Nanobody variants against a DUF1798 domain-containing protein

The target is a DUF1798 domain-containing protein from Bacillaceae.

Target sequence: MDRLKQTTEALRALTKEAETFYIDVVKKDPAYEVDFYGKVKPFADQVQPLAQEWASLVKPFLMQHYTKLVHVSQVEQTVENLDVVAIKSFYPSSGMRRQRETFKSVTFVLDAVLEEIKHANNKTI

Starting nanobody, numbered sequentially along the chain: QVQLVESGGGLVQAGGSLRLSCAASGYTDDIDSYGWFRQAPGKEREGVAAMLSDGSSTLYADSVKGRFTISRDKGKNTVYLQMDSLKPEDTATYYCAAKLETDTDASYKQWGQGTQVTVSS

The predicted pose of the binder on its target:
Amino acid sequence: MDRLKQTTEALRALTKEAETFYIDVVKKDPAYEVDFYGKVKPFADQVQPLAQEWASLVKPFLMQHYTKLVHVSQVEQTVENLDVVAIKSFYPSSGMRRQRETFKSVTFVLDAVLEEIKHANNKTI
Amino acid sequence: QVQLVESGGGLVQAGGSLRLSCAASGYTDDIDSYGWFRQAPGKEREGVAAMLSDGSSTLYADSVKGRFTISRDKGKNTVYLQMDSLKPEDTATYYCAAKLETDTDASYKQWGQGTQVTVSS
Repeated sequence: MDRLKQTTEALRALTKEAETFYIDVVKKDPAYEVDFYGKVKPFADQVQPLAQEWASLVKPFLMQHYTKLVHVSQVEQTVENLDVVAIKSFYPSSGMRRQRETFKSVTFVLDAVLEEIKHANNKTI
Repeated sequence: QVQLVESGGGLVQAGGSLRLSCAASGYTDDIDSYGWFRQAPGKEREGVAAMLSDGSSTLYADSVKGRFTISRDKGKNTVYLQMDSLKPEDTATYYCAAKLETDTDASYKQWGQGTQVTVSS
């Protein structure tokens, strides 16, 4: 379970980085211009494989007998939302309300997974 | 500081309904999400339902999905758990919990004292 926890925490941190950059730079600075090759692509190349690895680890974890708040459909939705985070967070054309809702939704699911890991591992955090 | 107070527990027949309330007070603008948890004697505390404070997303345990509904009154800082089609297996102490925007980990840090729900067969 160490890798499941690591990937969940890493995706949580990357989502918070994207949120902070979106709010403080992308939507706040009218002089900001998208840097696809310097910022967007490297960030997406980091997030997208990590989200796929996370999904492959969390799905078997959620299939155990123990009752969980998070289900496979929410895992799949979160992977899609992580793609949105990885790309649209860098574009001023991304609407503030919708993008902020996406950040919150991703974090909400990742935190629920971390709570289930803590519960299963008997208080590692 | 945030304070959470549960109410609405009691004794009910199987198949019946109860509505739990959780009143939040203090610095409630800092609340990111709410959760309902329960603990039966001899069992681990388990998550029942959770929601973002803006109401945009909810989560439910498999065992309660379709029977329980979490909701929030925007004006009163009150979170509800509507419990329908209750079963003896739902008998537990029910706790309201909150996670603050300032919390750096996934844990719920703000907890109520709990309210007892007993479902008779």

All structures and binding effects below are a model's predictions, presumably reasonable but not measured.

The first variant, I31V with A106S, is predicted to destabilize the complex relative to the starting design. Binder residue 31 in CDR1 makes no lasting contact in either form. In CDR3, Ser106 keeps the alanine's packing against target Asp111 and Leu114 and adds a hydrogen bond to target Lys118, so the contacts do not explain the decline.

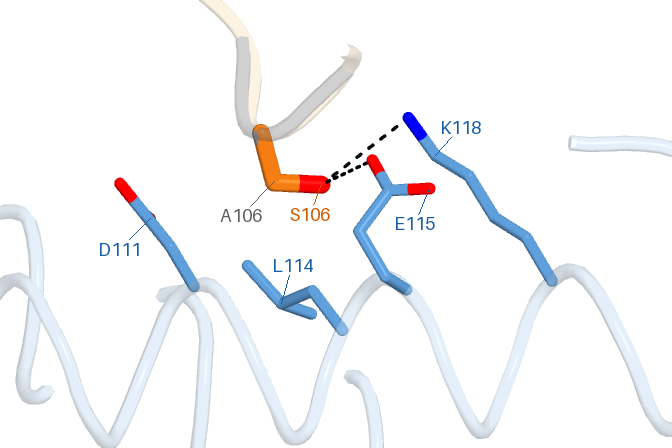
A106S beside target Asp111, Leu114, Glu115 and Lys118, with the old side chain gray, the new one orange and target residues blue. These views use one predicted model apiece and draw its polar contacts as dashes; the discussion ignores those that don't recur across predictions.

Combining L59I with A106L sends computed binding sharply down. In the starting design, Leu59 of CDR2 rests against target Leu69, Gln74 and Phe108. The variant cannot be placed reliably on the target, so altered branching at binder position 59 and added bulk at 106 both remain possible causes.

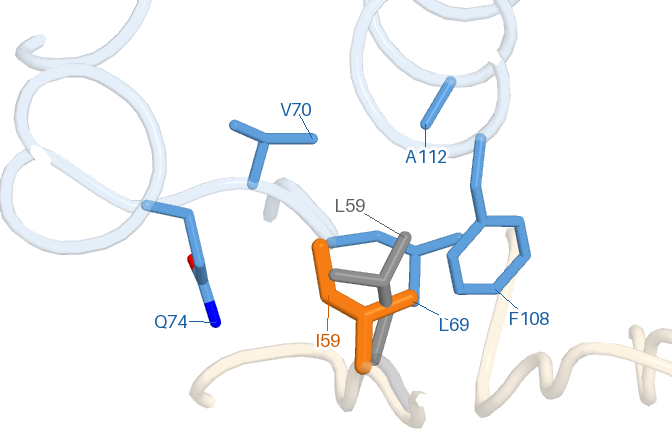
L59I overlaid on the starting pose, near target Leu69, Gln74 and Phe108.

The combination of S56R, L59F and A106K is strongly disfavored by the calculation. Again, no dependable binding geometry emerges. Binder Ser56 has no persistent contact to lose, whereas Leu59 and Ala106 both sit against the target, where larger replacements may not fit.

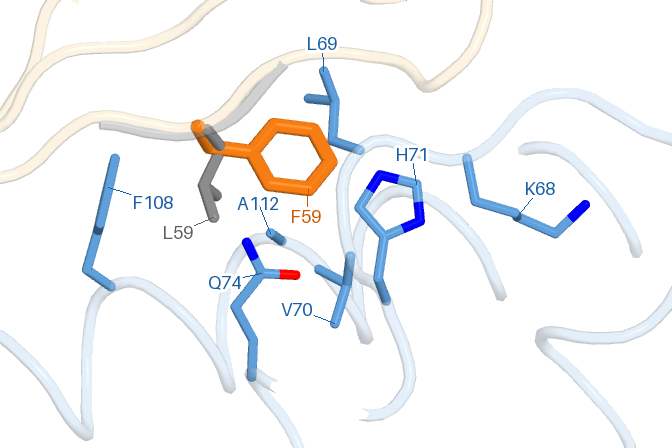
L59F superimposed on the starting pose, near target Leu69, His71, Gln74 and Phe108.

S107Q alone is predicted to destabilize the complex greatly. Binder Ser107 hydrogen-bonds to target Lys118, whereas the longer glutamine only grazes that lysine and target Glu115. Target His71 also exchanges a hydrogen bond with the backbone of binder Tyr60 for one with binder Lys65, suggesting a wider shift in the interface.

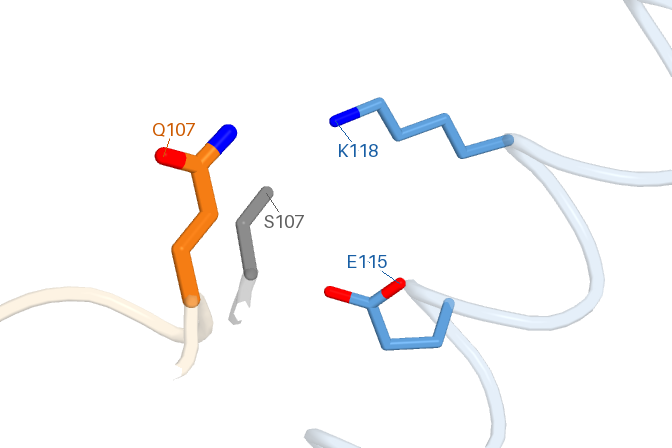
S107Q beside target Glu115 and Lys118.

With M51F and T58Y, computed binding goes down. Both CDR2 positions only skim target Phe108 before and after mutation, and Tyr58 adds just a glancing contact with target Gln74. The aromatic rings appear to add bulk without useful packing, and the starting design remains the current lead.

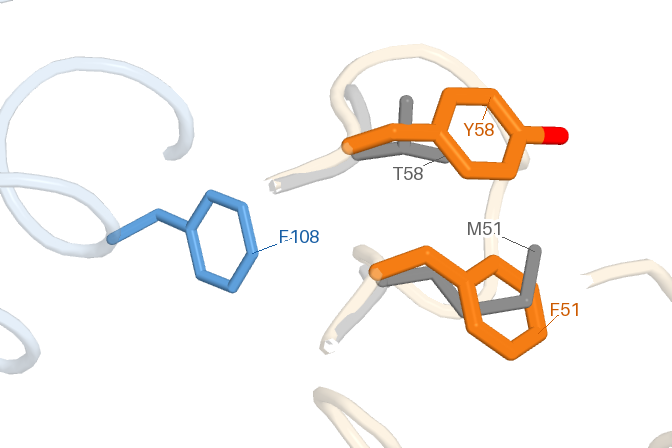
T58Y and M51F near target Phe108.

The single mutation S57M is predicted to stabilize the complex and becomes the current lead. Binder Ser57 packs only against target Phe108, while methionine also reaches Ser105 and Val109 on the same helix. A flexible nonpolar chain plausibly covers this largely hydrophobic patch better. A backbone hydrogen bond also appears between binder Thr104 and target Arg12.

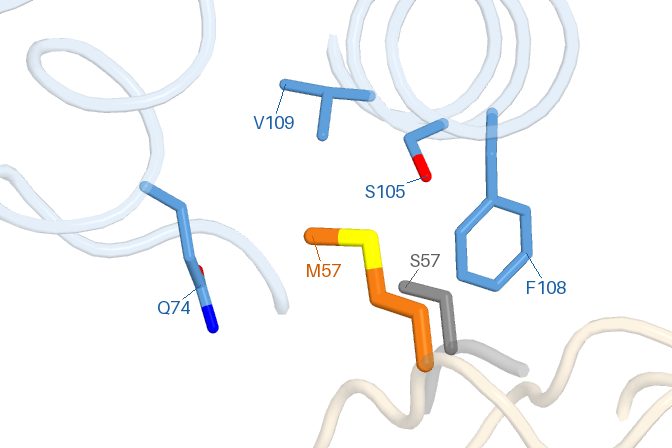
S57M among target Gln74, Ser105, Phe108 and Val109.

Adding A106P leaves computed binding essentially unchanged. Proline retains the alanine's contacts with target Asp111 and Leu114 and extends to target Arg12. The ring seems tolerated without clear benefit, and the current lead keeps alanine.

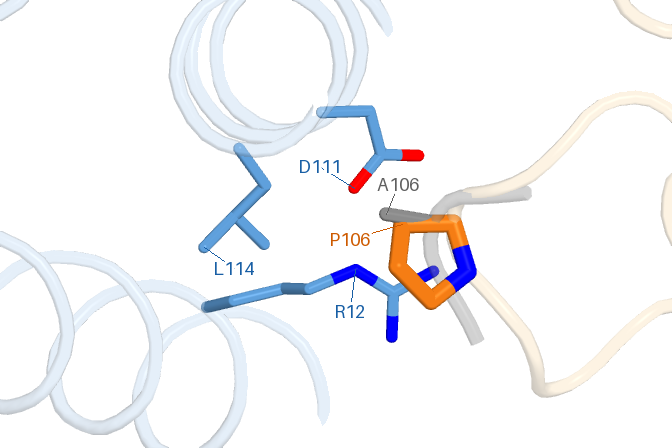
A106P beside target Arg12, Asp111 and Leu114.

The pair K99N and S107E is heavily disfavored by the calculation. The salt bridge from binder Lys99 to target Asp111 becomes a hydrogen bond from asparagine, while binder Glu107 forms a salt bridge with target Lys118 in place of serine's hydrogen bond. Binder Thr104 loses its bond to target Arg12. The new ion pair may not repay these losses, although the two mutations cannot be separated.

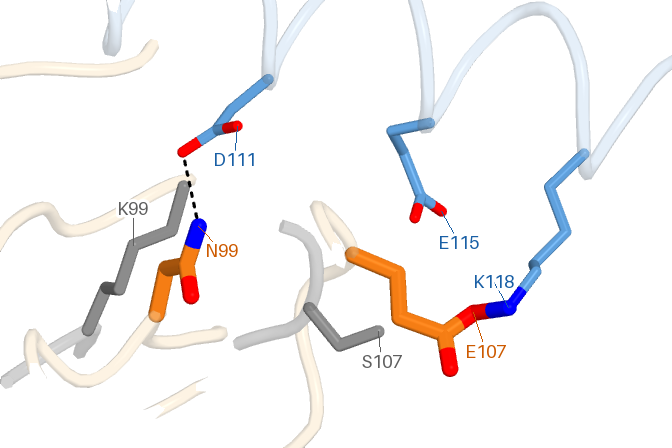
S107E and K99N near target Asp111, Glu115 and Lys118.

When M51T and D54S are introduced together, computed binding goes up, and both are carried forward. Binder residue 51 stays at the fringe of target Phe108. Binder Asp54 has no stable partner, but Ser54 hydrogen-bonds to target Glu101, as binder Ser56 now does too. Removing a negative charge near that glutamate may let CDR2 settle closer, though M51T could also contribute. Elsewhere, the binder's own Glu101 gains a salt bridge to target Arg100, and binder Leu52 takes over from Met57 against target Ser105.

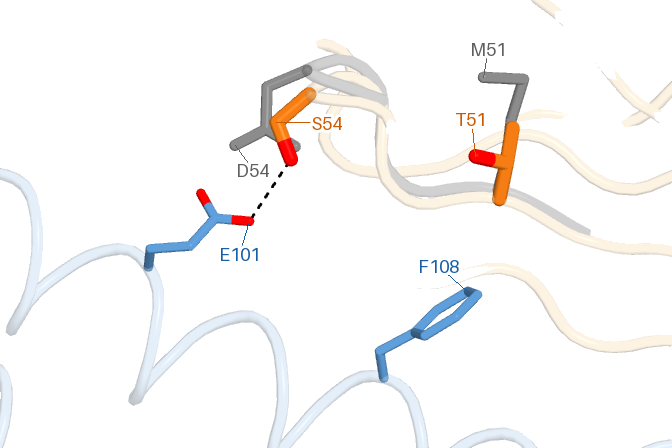
D54S and M51T near target Glu101 and Phe108.

The variant carrying A50L, T102S and A106P is favored by the calculation and becomes the current lead. Binder Leu50 spans target Leu69 and Phe108, where alanine reaches only the latter. Binder residue 102 still has no regular contact, Pro106 again adds target Arg12, and framework Glu44 recovers a hydrogen bond to target His119 seen in the starting design. Since A106P alone is neutral in an earlier lead, fuller hydrophobic packing by Leu50 is a plausible but unisolated explanation.

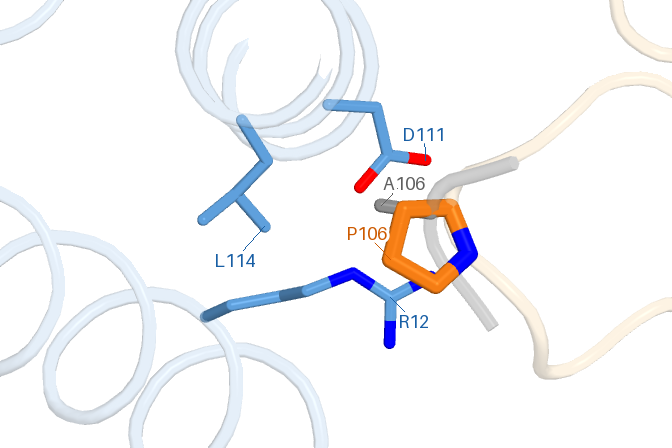
A106P against target Arg12, Asp111 and Leu114.

D32Q with M57W is predicted to destabilize the complex. In the current lead, binder Asp32 forms a salt bridge with target Lys104, which glutamine merely brushes. Binder Trp57 keeps the contacts with target Phe108 and Val109 and adds Gln74, Gln77 and Ser105. This broader coverage may be outweighed by losing the Asp32 ion pair and the bond from binder Glu44 to target His119.

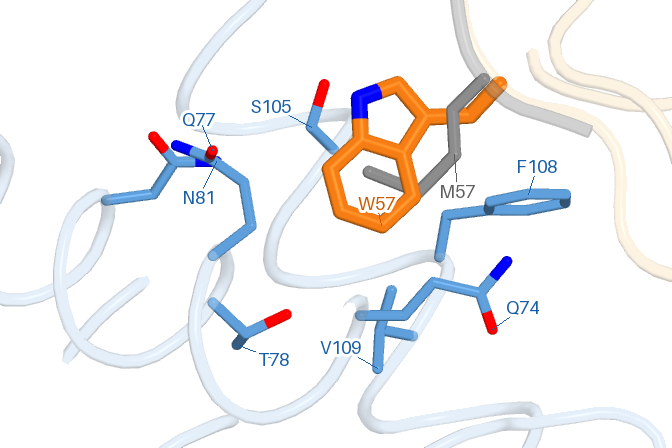
M57W among target Gln74, Gln77, Ser105, Phe108 and Val109.

With L50R, L52V and M57G, computed binding falls steeply. Binder Arg50 gains a salt bridge to target Glu115 but leaves target Leu69. Binder Val52 keeps target Phe108 but no longer reaches Lys104 or Ser105, and binder Gly57 retains only a trace of contact with Phe108. Thinning this nonpolar cluster probably costs more than the new charge pair returns, and binder Asp32 also loses its bridge to target Lys104.

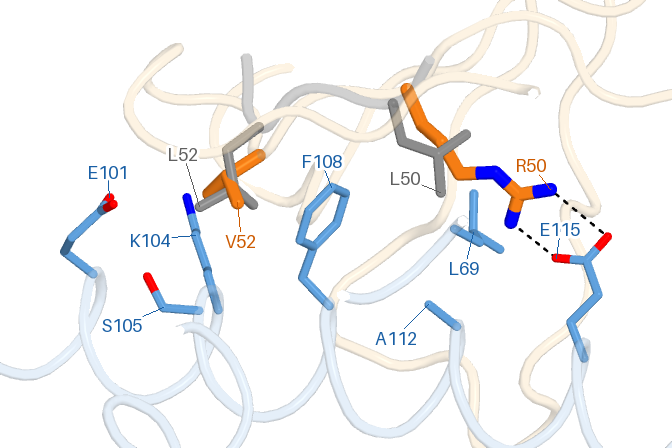
L52V and L50R near target Leu69, Lys104, Ser105, Phe108 and Glu115.

On its own, L59N is disfavored by the calculation. The asparagine hydrogen-bonds to target Gln74 and the backbone of target Leu69, but gives up leucine's packing against target Phe108. Framework Glu44 and Asp62 also lose hydrogen bonds to target His119 and Lys68, respectively. Nonpolar contact appears to be worth more here than the added polar bonds.

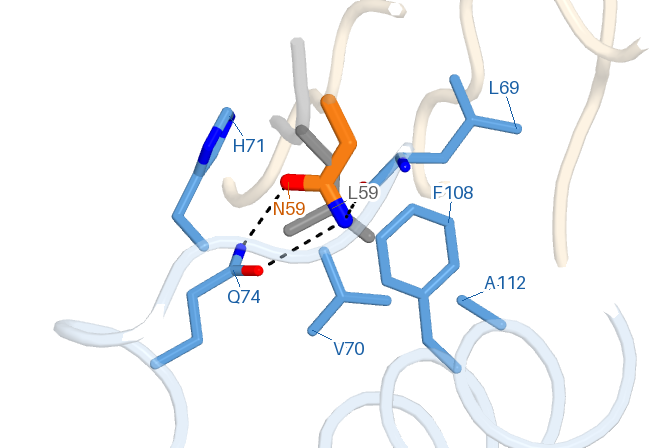
L59N among target Leu69, His71, Gln74 and Phe108.

Pairing T104L with Y108R lowers computed binding. Binder residue 104 bonds to target Arg12 through the backbone, so leucine preserves that link. Binder Arg108 loses the tyrosine's faint contact with target Phe108. Target Glu115 gains a salbridge-forming partner in binder Lys109 but loses the hydrogen bond that binder Ser107 supplies in the current lead, so a less suitable CDR3 arrangement is a possible cause.

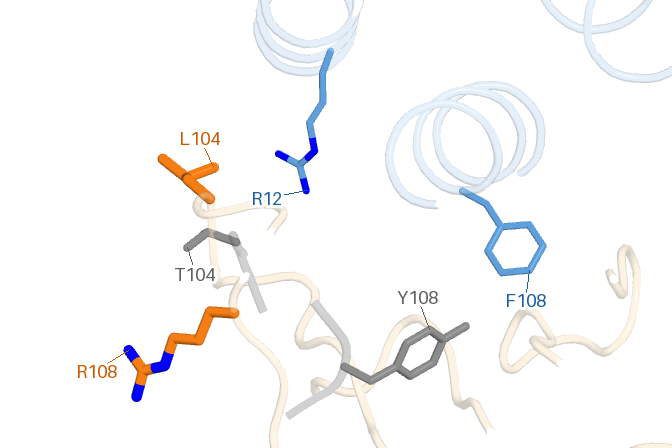
T104L and Y108R near target Arg12 and Phe108.

L50F together with S54R is predicted to destabilize the complex severely. Binder Phe50 meets target Leu69 and Phe108 as leucine does, but binder Arg54 loses serine's hydrogen bond to target Glu101 and finds no lasting partner, despite its complementary charge. Binder Asp32 and Leu52 also stop packing against target Lys104, suggesting that the larger side chains disturb the neighboring fit.

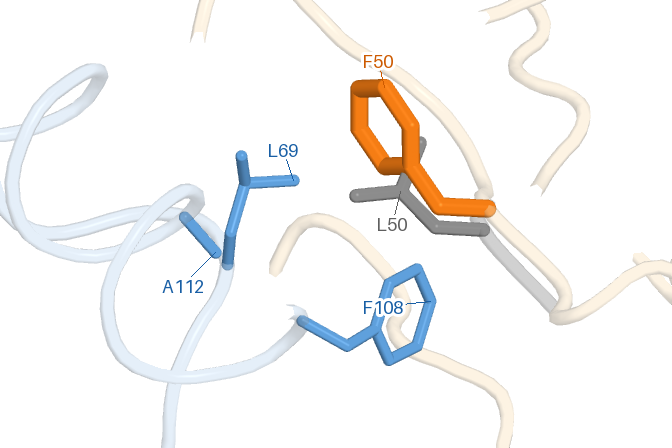
L50F beside target Leu69, Phe108 and Ala112.

The variant with D32S and L50F is disfavored by the calculation. Binder Ser32 still touches target Lys104 but cannot form the salt bridge, and Phe50 again has the same partners as leucine. Binder Glu44, Leu59 and Ser107 lose their respective interactions with target His119, Gln74 and Glu115. The missing charge, crowding by the ring, or both could be responsible.

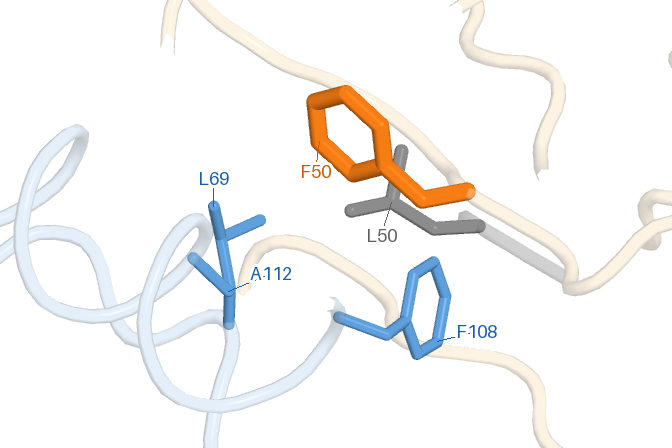
L50F near target Leu69, Phe108 and Ala112.

The best design overall carries A50L, M51T, D54S, S57M, T102S and A106P, and its computed binding is far above that of the starting nanobody.

Final sequence: QVQLVESGGGLVQAGGSLRLSCAASGYTDDIDSYGWFRQAPGKEREGVALTLSSGSMTLYADSVKGRFTISRDKGKNTVYLQMDSLKPEDTATYYCAAKLESDTDPSYKQWGQGTQVTVSS

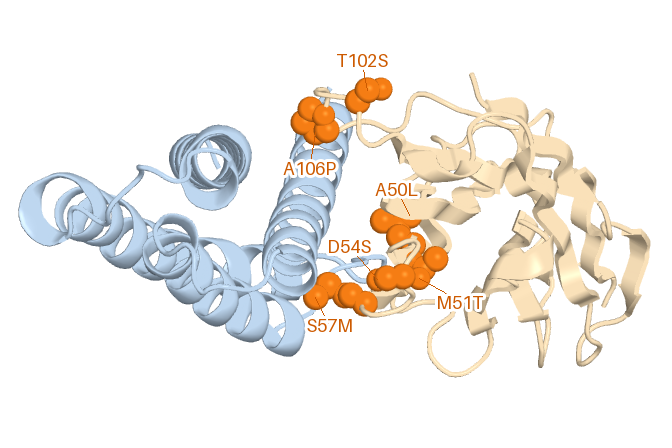
The whole final complex, with the target pale blue, the binder pale orange and side chains that differ from the start as orange spheres.

Against this target, the predictions favor a nonpolar CDR2 cluster around target Phe108 and its neighbors Leu69 and Val109. Medium-sized aliphatic side chains suit it, namely binder Leu50, Leu52, Met57 and Leu59, with Ser33 alongside. Around this core, they favor salt bridges from binder Asp32, Lys99 and Glu101 to target Lys104, Asp111 and Arg100, respectively. Small hydroxyl side chains suit binder positions 54 and 56, facing target Glu101, and position 107, facing target Glu115. A compact alanine or proline fits binder position 106, while framework Glu44 and Asp62 supply hydrogen bonds to target His119 and His71.

The predictions disfavor variants that shrink the nonpolar cluster or make it polar, remove the charge at binder position 32 or 99, or place long side chains at 54, 106 or 107. Aromatic replacements in CDR2 also occur only in disfavored variants, though always alongside other mutations. An added hydrogen bond or salt bridge generally fails to raise computed binding when established contacts are lost with it.